The target is a ROK family protein from an unclassified Streptomyces.

Target sequence: MFLNDAHAFLLGEWRAGAARGHHRCVGITLGTGVGSAFAVDGDVRRTGPGVPPRGRVDLLREGGRPLEDWVSRRAILARYGGDEPDGSLDVREIADRARAGERRARHVFDETFTTLGTVLAPCLRAFDATALVVGGAMAASWDLIRPALRAGLGDTPVTLRAGALGENATLIGAAAYVT

Starting minibinder sequence: SEKEEIKKQLYKLFKKFKAKGDIKKASLVEEIINYIEKMDDNMSKAQKELLYSAYKEAIKFLQ

Structure prediction before any mutation:
């Protein structure tokens, strides 16, 4: 069985990166959609306390809508409401505008990632996670994501980190898995 | 250099898996080689050391 990208990401970060030393950890990948993995001592869990069906947080709902409708690349672009009719706007550009002080861009990031934190918090508490590690292409905007995500998590007692290995995490995780 | 030593070990693993017909492991090793070759020379020393440690861990797993 092939390891999916979120599982490989979490295993790589657990073995060699931001999740080292954490017995119970959760990984989130933020790309086109939302990927997730829940692990105990490197063993990926697809069931159990706090673990959504098949370990898939995208199946969780907020306001009657799937989590992916809040935090996907498409959802962020739609929420921003671009004035770029040629389709040139992307999430990196919105992030740059937020850093430059544009209130609409900041609001989109704040709302998106506060919602993510709010949805994840019950899972993390029930799973008894001590680390939440975030990767994927959108994690390049960690400076904007972390404060909002922390706010949504509230007092959930996890160490909140961006992945330390970049795209190498999935390769390291795959290496650990196939052996 | 540390980078070159790691690359040598990865190439040895690549040849091993190719010879065995283990296409999946050979492809994985090749991707790791590509990433280490693309490392930004201006990357911080701390980040380089972290990545080198991670690559060495992968080599241990694959041996």
């Amino acid at each position: 069985m092939f390891l999916n990208d979120a599982h490989a990401f979490l295993l790589g970060e657990w073995r060699a990166g931001a999740a080292r030393g954490h017995h119970r950890c959760v990984g989130i990948t933020l790309g086109t959609g939302v990927g997730s993995a829940f692990a105990v001592d490197g063993d990926v869990r697809r069931t159990g306390p706090g673990v959504p069906p098949r370990g898939r947080v995208d199946l969780l709902r907020e306001g009657g809508r799937p989590l992916e409708d809040w935090v996907s690349r498409r959802a962020i672009l739609a929420r921003y409401g671009g004035d770029e009719p040629d389709g040139s706007l992307d999430v990196r550009e919105i992030a740059d505008r937020a850093r430059a002080g544009e209130r609409r861009a900041r609001h989109v990031f704040d709302e998106t990632f506060t919602t993510l934190g709010t949805v994840l918090a019950p899972c993390l508490r029930a799973f008894d996670a001590t680390a939440l590690v975030v990767g994927g292409a959108m994690a390049a905007s960690w400076d904007l994501i972390r404060p909002a995500l922390r706010a949504g998590l509230g007092d959930t007692p996890v160490t909140l980190r961006a992945g330390a290995l970049g795209e190498n995490a999935t390769l390291i995780g795959a290496a650990a898995y196939v052996t | 250099s540390e980078k070159e030593e790691i690359k040598k070990q990865l190439y040895k693993l690549f040849k091993k898996f190719k010879a065995k017909g283990d296409i999946k492991k050979a492809s994985l090793v090749e991707e790791i080689i590509n990433y280490i070759e693309k490392m930004d020379d201006n990357m911080s020393k701390a980040q380089k050391e972290l990545l080198y440690s991670a690559y060495k861990e992968a080599i241990k797993f694959l041996q």

All structures and binding changes here are computed predictions, not laboratory measurements.

Q: In the binder's second helix, Lys25 rests on the target's Val178, and Leu28 on the target's Leu171, Ala174 and Ala175. Is it worth changing Lys25 to Gln and Leu28 to Val?

A: Probably not; binding is predicted to fall, so the starting design remains the reference, the best so far. Gln25 adds a hydrogen bond to the Val178 backbone, while Val28 trades Leu171 for Val178. Elsewhere, the binder's Tyr35 and Gln47 lose their hydrogen bonds to the target, which may outweigh the new one.

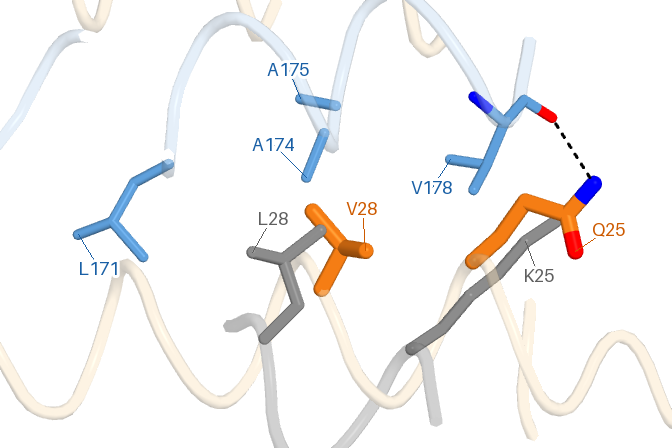
Leu28 to Val and Lys25 to Gln, with old side chains gray, new ones orange, and target residues Leu171, Ala174, Ala175 and Val178 blue. These views use one predicted model apiece and draw its polar contacts as dashes; the discussion ignores those that don't recur across predictions.

Q: Leu50, in the binder's third helix, lies against the target's loop residues Ala164 and Leu165. Does Leu50 to Ile do anything to binding at all?

A: Yes, it greatly strengthens predicted binding, and this candidate becomes the reference. Ile50 packs against Ala164 alone, while the binder's Lys24 picks up the target's Val178, and its Phe61 exchanges the target's Thr179 for Ile172. Isoleucine branches closer to the backbone and may seat the helix differently, though the contacts hardly explain so large a gain.

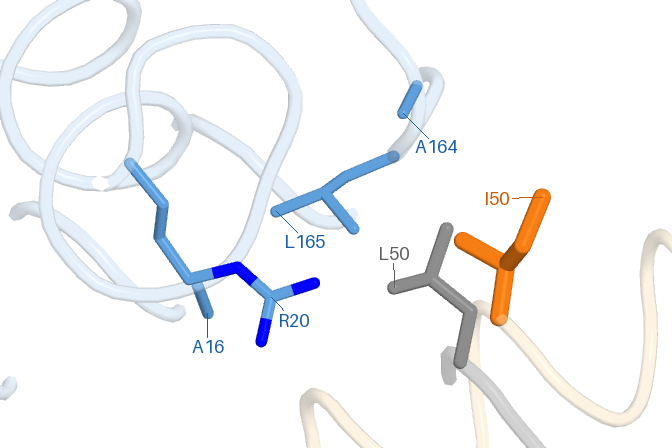
Leu50 to Ile, with target residues Ala16, Arg20, Ala164 and Leu165.

Q: On the binder's third helix, Ala54 touches the target's Leu165, while Glu57 forms a salt bridge with the target's Arg15 and touches Ala16. What's the verdict on Ala54 to Trp with Glu57 to Thr?

A: Unfavorable: much weaker predicted binding, and the candidate cannot be placed reliably on the target. Tryptophan may be too bulky for alanine's space, and threonine cannot form the salt bridge, but their effects are not separated.

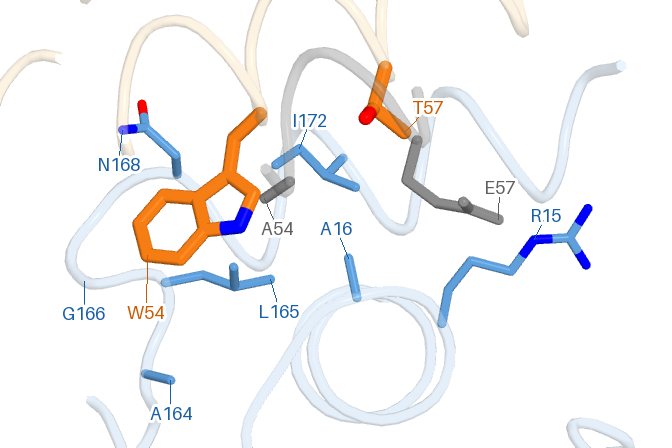
Ala54 to Trp and Glu57 to Thr, with target residues including Arg15, Ala16, Leu165 and Ile172.

Q: The binder's Tyr55, also in the third helix, hydrogen-bonds to the target's Asn168 and leans on both it and Ile172. Could you assess whether Tyr55 to His makes a better or a worse binder?

A: A far worse binder, by prediction. His55 only grazes Asn168, and the binder's Lys24 contact and Gln47 hydrogen bond also disappear. The shorter ring probably cannot reproduce tyrosine's combination of broad packing and a far-reaching hydroxyl.

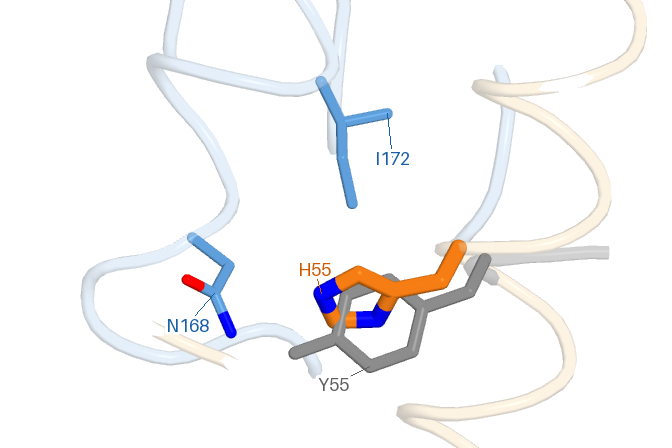
Tyr55 to His, beside the target's Asn168 and Ile172.

Q: The binder's Lys25 still meets the target's Val178, and its Glu57 the target's Arg15 and Ala16. Is binding diminished by Lys25 to Gly with Glu57 to Asp?

A: Yes, predicted binding is sharply diminished. No dependable bound arrangement emerges, so there are no contacts to interpret. Glycine removes the side chain and may loosen the helix, while aspartate keeps the charge but shortens its reach.

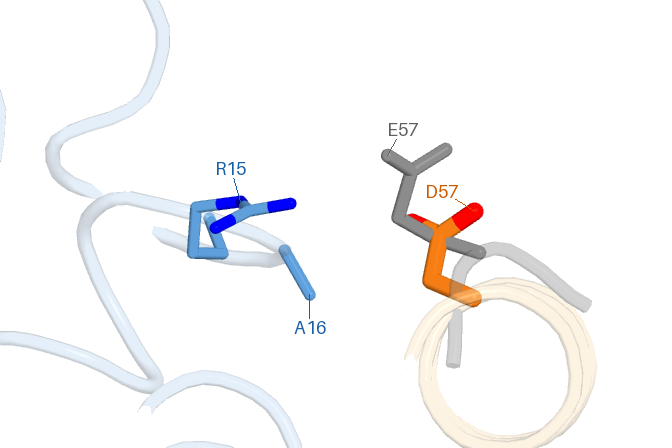
Glu57 to Asp, beside the target's Arg15 and Ala16.

Q: The binder's Ala54 touches the target's Leu165, and its Leu62, near the end of the third helix, touches the target's Ala175 and Thr179. Is Ala54 to Glu with Leu62 to Phe worth making?

A: Probably not; binding is predicted to fall steeply, and the binder's placement becomes uncertain. Burying a charge near Leu165 could be costly, as could fitting a larger ring against Ala175. Either might be responsible.

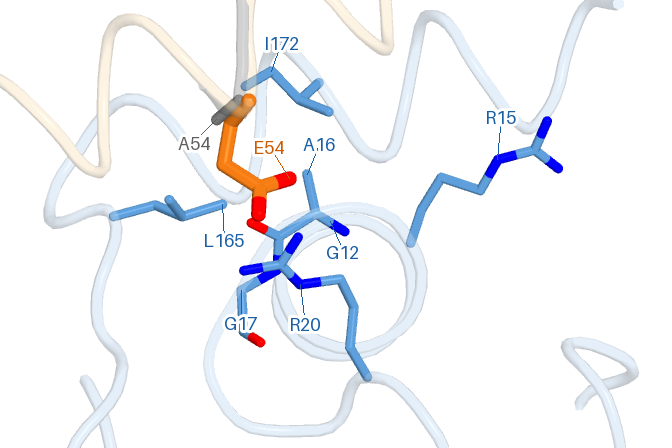
Ala54 to Glu, laid onto the earlier design's pose, with target residues including Arg15, Ala16, Leu165 and Ile172.

Q: In the binder's second helix, Glu31 lies on the target's Leu171, and Tyr35 on the target's Glu167 and Asn168. Does Glu31 to Lys with Tyr35 to Ser affect binding at all?

A: Yes, it strengthens modelled binding, and both replacements enter the reference. Lys31 keeps the Leu171 contact, Ser35 hydrogen-bonds to Asn168, and the binder's Ala54 now reaches the target's Ile172. A small hydroxyl side chain may suit this polar spot, and lysine may complement nearby Glu167, but the gain belongs to the pair.

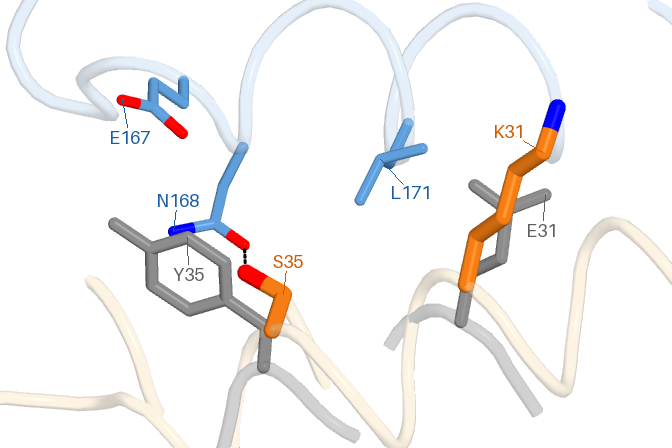
Tyr35 to Ser and Glu31 to Lys, with the target's Glu167, Asn168 and Leu171.

Q: The binder's Lys31 now rests on the target's Leu171, while its Ile50 just brushes the target's Ala164 and Leu165. What's the verdict on Lys31 to Glu with Ile50 to Val?

A: Unfavorable: weaker binding is expected. Both new residues make essentially the same contacts as the old, leaving the decline unexplained. The reversed charge or the smaller hydrophobic side chain could matter.

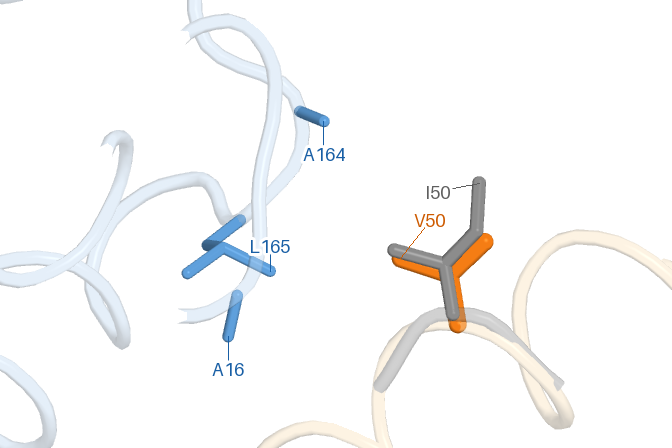
Ile50 to Val, with the target's Ala16, Ala164 and Leu165.

Q: Phe61, late in the binder's third helix, sits against the target's Arg15, Ala175 and Ala176. Would you judge Phe61 to Lys to give a better or a worse binder?

A: A much worse binder is predicted. Lys61 still touches Arg15 and Ala176, but loses Ala175 and brings its positive charge close to the arginine's. Repulsion and poorer hydrophobic packing are the likely costs.

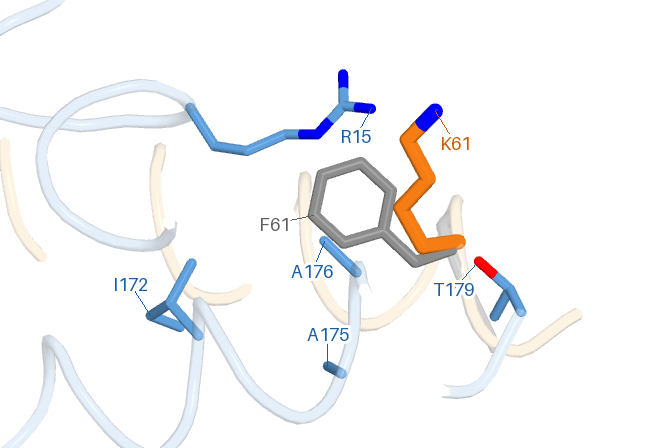
Phe61 to Lys, with target residues including Arg15, Ala175 and Ala176.

Q: Along the binder's third helix, Leu51 contacts the target's Leu165, and Leu62 the target's Ala175. Is binding diminished by Leu51 to Met with Leu62 to Ile?

A: Yes, computed binding is greatly diminished. Both contacts survive, and Met51 also reaches the target's Asn168. However, the binder's Tyr55 loses its hydrogen bond and packing with Asn168, and its Lys25 leaves the target's Val178. Methionine may displace the tyrosine, though Ile62 could contribute. Even conservative replacements can disturb their neighbors.

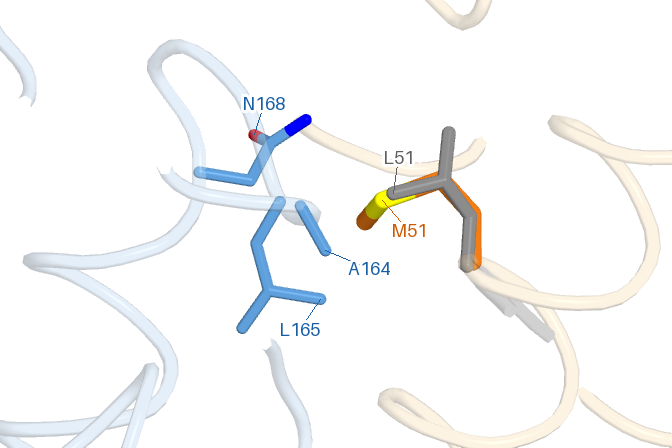
Leu51 to Met, with the target's Ala164, Leu165 and Asn168.

Q: In the current reference, the binder's Glu57 has no consistent partner, and its Phe61 meets the target's Arg15, Ala175 and Ala176. Is Glu57 to Val with Phe61 to Leu worthwhile?

A: Probably, yes. A gain in binding is predicted, and this candidate becomes the reference. Val57 settles against the target's Ala16, while Leu61 keeps the ring's partners. The added nonpolar contact may help, and an aromatic ring seems unnecessary at binder position 61, although neither replacement is tested alone.

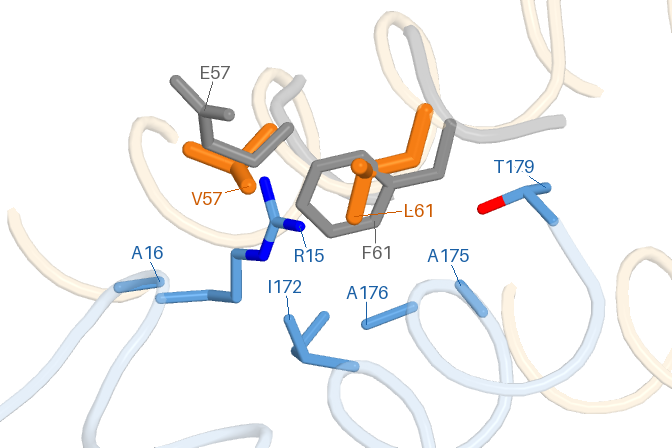
Phe61 to Leu and Glu57 to Val, with target residues including Arg15, Ala16, Ala175 and Ala176.

Q: The binder's Lys25 leans on the target's Val178, and its Ser35 hydrogen-bonds to the target's Asn168. Does Lys25 to Val with Ser35 to Trp do anything to binding?

A: Yes, it weakens predicted binding severely. Val25 scarcely reaches Val178, Trp35 only skims the target's Glu167 and Asn168, and the binder's Leu61 loses the target's Ala175. Valine may be too short, and tryptophan's bulk appears no substitute for serine's hydrogen bond.

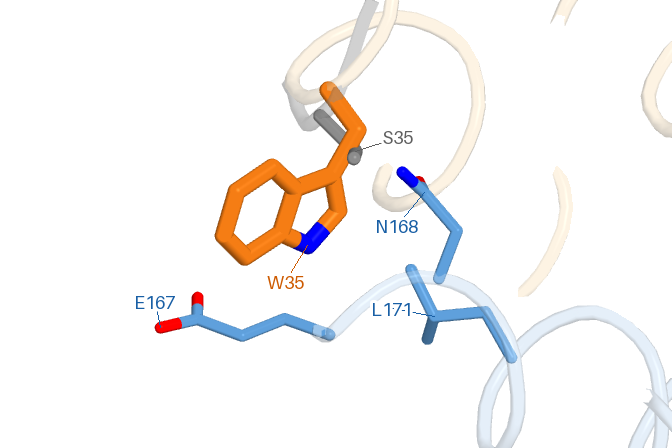
Ser35 to Trp, with the target's Glu167, Asn168 and Leu171.

Q: The binder's Lys31 touches the target's Leu171, and its Tyr55 both packs against and hydrogen-bonds to the target's Asn168. What's the verdict on Lys31 to Arg with Tyr55 to Glu?

A: Unfavorable: far weaker modelled binding. Arg31 retains Leu171, but Glu55 hardly meets Asn168, and the binder's Gln47 loses its hydrogen bond to the target's Ala164 backbone. The resemblance to the histidine candidate suggests that losing tyrosine is the main cost, without clearing arginine.

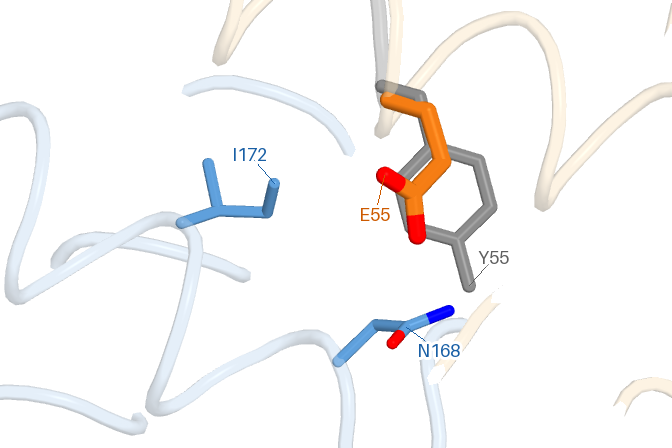
Tyr55 to Glu, beside the target's Asn168 and Ile172.

Q: Take the binder's Lys25 alone, with its contact to the target's Val178. Could you assess whether Lys25 to Glu gives a better or a worse binder?

A: A worse binder, according to the prediction. Glu25 makes no lasting contact with the target. Lysine's long hydrocarbon stem probably suits valine better than a shorter chain ending in a carboxylate does.

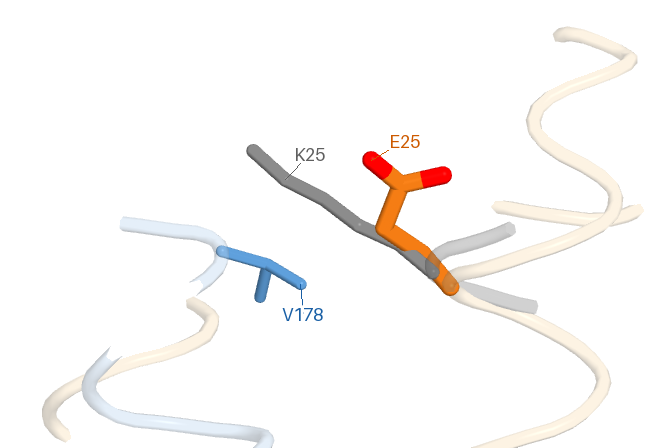
Lys25 to Glu, beside the target's Val178.

Q: The binder's Lys25 meets the target's Val178, and its Leu61 the target's Arg15, Ala175 and Ala176. Is binding diminished by Lys25 to Trp with Leu61 to Tyr?

A: Yes, a large loss is predicted, and the binder shifts on the target. Trp25 moves to the target's Leu171 and Ala174, and Tyr61 to its Thr179. The binder's Leu28 abandons the target's Ala174 and Ala175 for Glu167 and Thr170. One or both rings may be too large for the earlier fit.

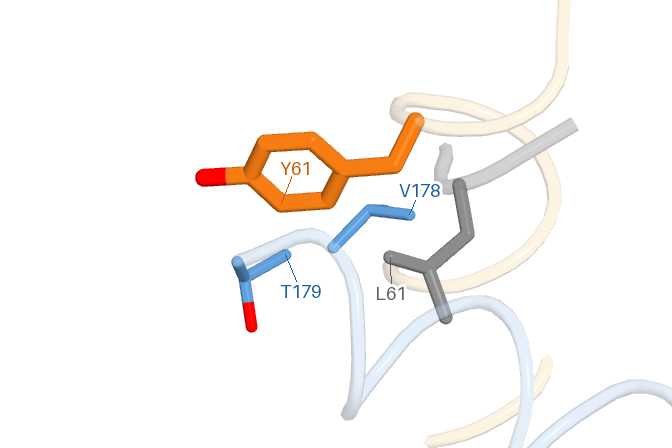
Leu61 to Tyr, with the old binder laid onto the new pose, beside the target's Val178 and Thr179.

Q: The binder's Leu28 covers the target's Ala174 and Ala175, while its Ala54 fits against the target's Leu165 and Ile172. Is Leu28 to Ala with Ala54 to Val worth it?

A: Probably not; binding is expected to drop a long way. Ala28 makes only faint contact, and Val54 leaves Leu165 to lie against the target's Asn168, Leu171 and Ile172. The binder's Ser35 and Gln47 lose their hydrogen bonds. Removing bulk from one helix while adding it to the other may tilt the binding face.

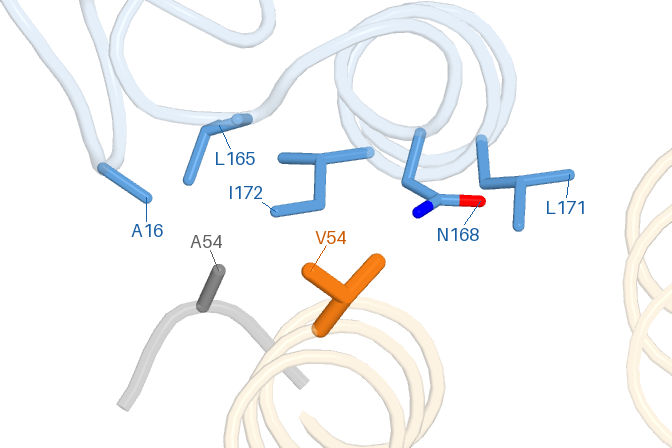
Ala54 to Val, with target residues including Leu165, Asn168, Leu171 and Ile172.

Q: The binder's Lys31 contacts the target's Leu171, and its Ile50 lightly touches the target's Ala164 and Leu165. Does Lys31 to Met with Ile50 to Tyr change binding at all?

A: Yes, it weakens computed binding. Met31 keeps Leu171, while Tyr50 packs against the target's Gly17, Ala164 and Leu165 and hydrogen-bonds to the Gly17 backbone. Yet the binder's Ala54 loses the target's Leu165 and Ile172. The ring may prop the helix away from the surface, and losing lysine's charge may also matter.

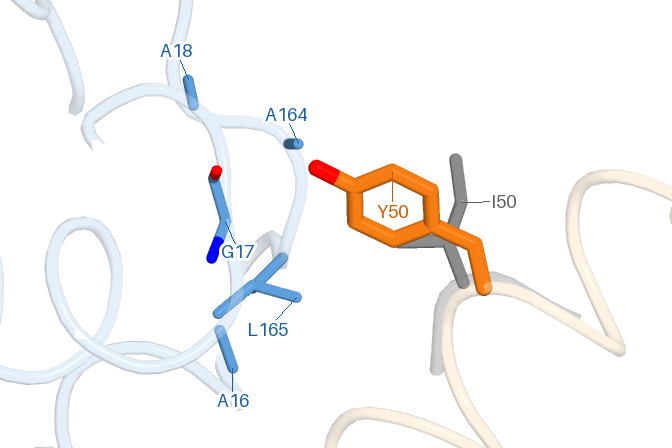
Ile50 to Tyr, with target residues including Gly17, Ala164 and Leu165.

The best design overall carries Glu31 to Lys, Tyr35 to Ser, Leu50 to Ile, Glu57 to Val and Phe61 to Leu. It is predicted to bind far better than the starting design, with a confidently modelled interface.

Final sequence: SEKEEIKKQLYKLFKKFKAKGDIKKASLVEKIINSIEKMDDNMSKAQKEILYSAYKVAIKLLQ

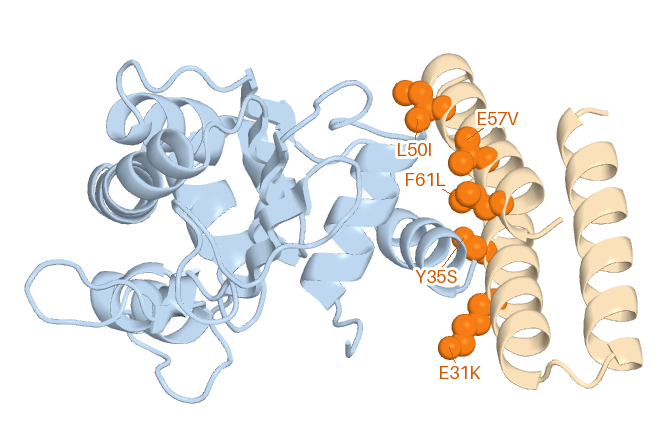
The whole final complex, with the target pale blue, the binder pale orange, and side chains that differ from the start as orange spheres.

Against this target, the predictions favor a closely fitting, largely nonpolar face built from the binder's second and third helices. On the second, they favor long side chains at Lys25 and Lys31, against the target's Val178 and Leu171, and aliphatic ones at Leu28, over the target's Ala174 and Ala175, and Ile32, also on Leu171.

On the third helix, they favor Leu51 against the target's Leu165, a small Ala54 against its Leu165 and Ile172, Val57 against its Ala16, and Leu61 and Leu62 around its Ala175. Isoleucine at binder position 50 brings a large predicted gain on its own, despite little direct contact. The favored polar links run from the binder's Ser35 and Tyr55 to the target's Asn168, and from the binder's Gln47 to the target's Ala164 backbone.

The clearest predicted warnings, from single replacements in the binder, are against shortening Tyr55, placing a positive charge at position 61 beside the target's Arg15, and putting glutamate at position 25. Paired replacements also argue, less directly, against enlarging Ala54, shrinking Leu28, or adding large rings at positions 25, 35 and 50. Throughout, the predictions tend to disfavor a new contact that comes at the expense of the hydrogen bonds already in place.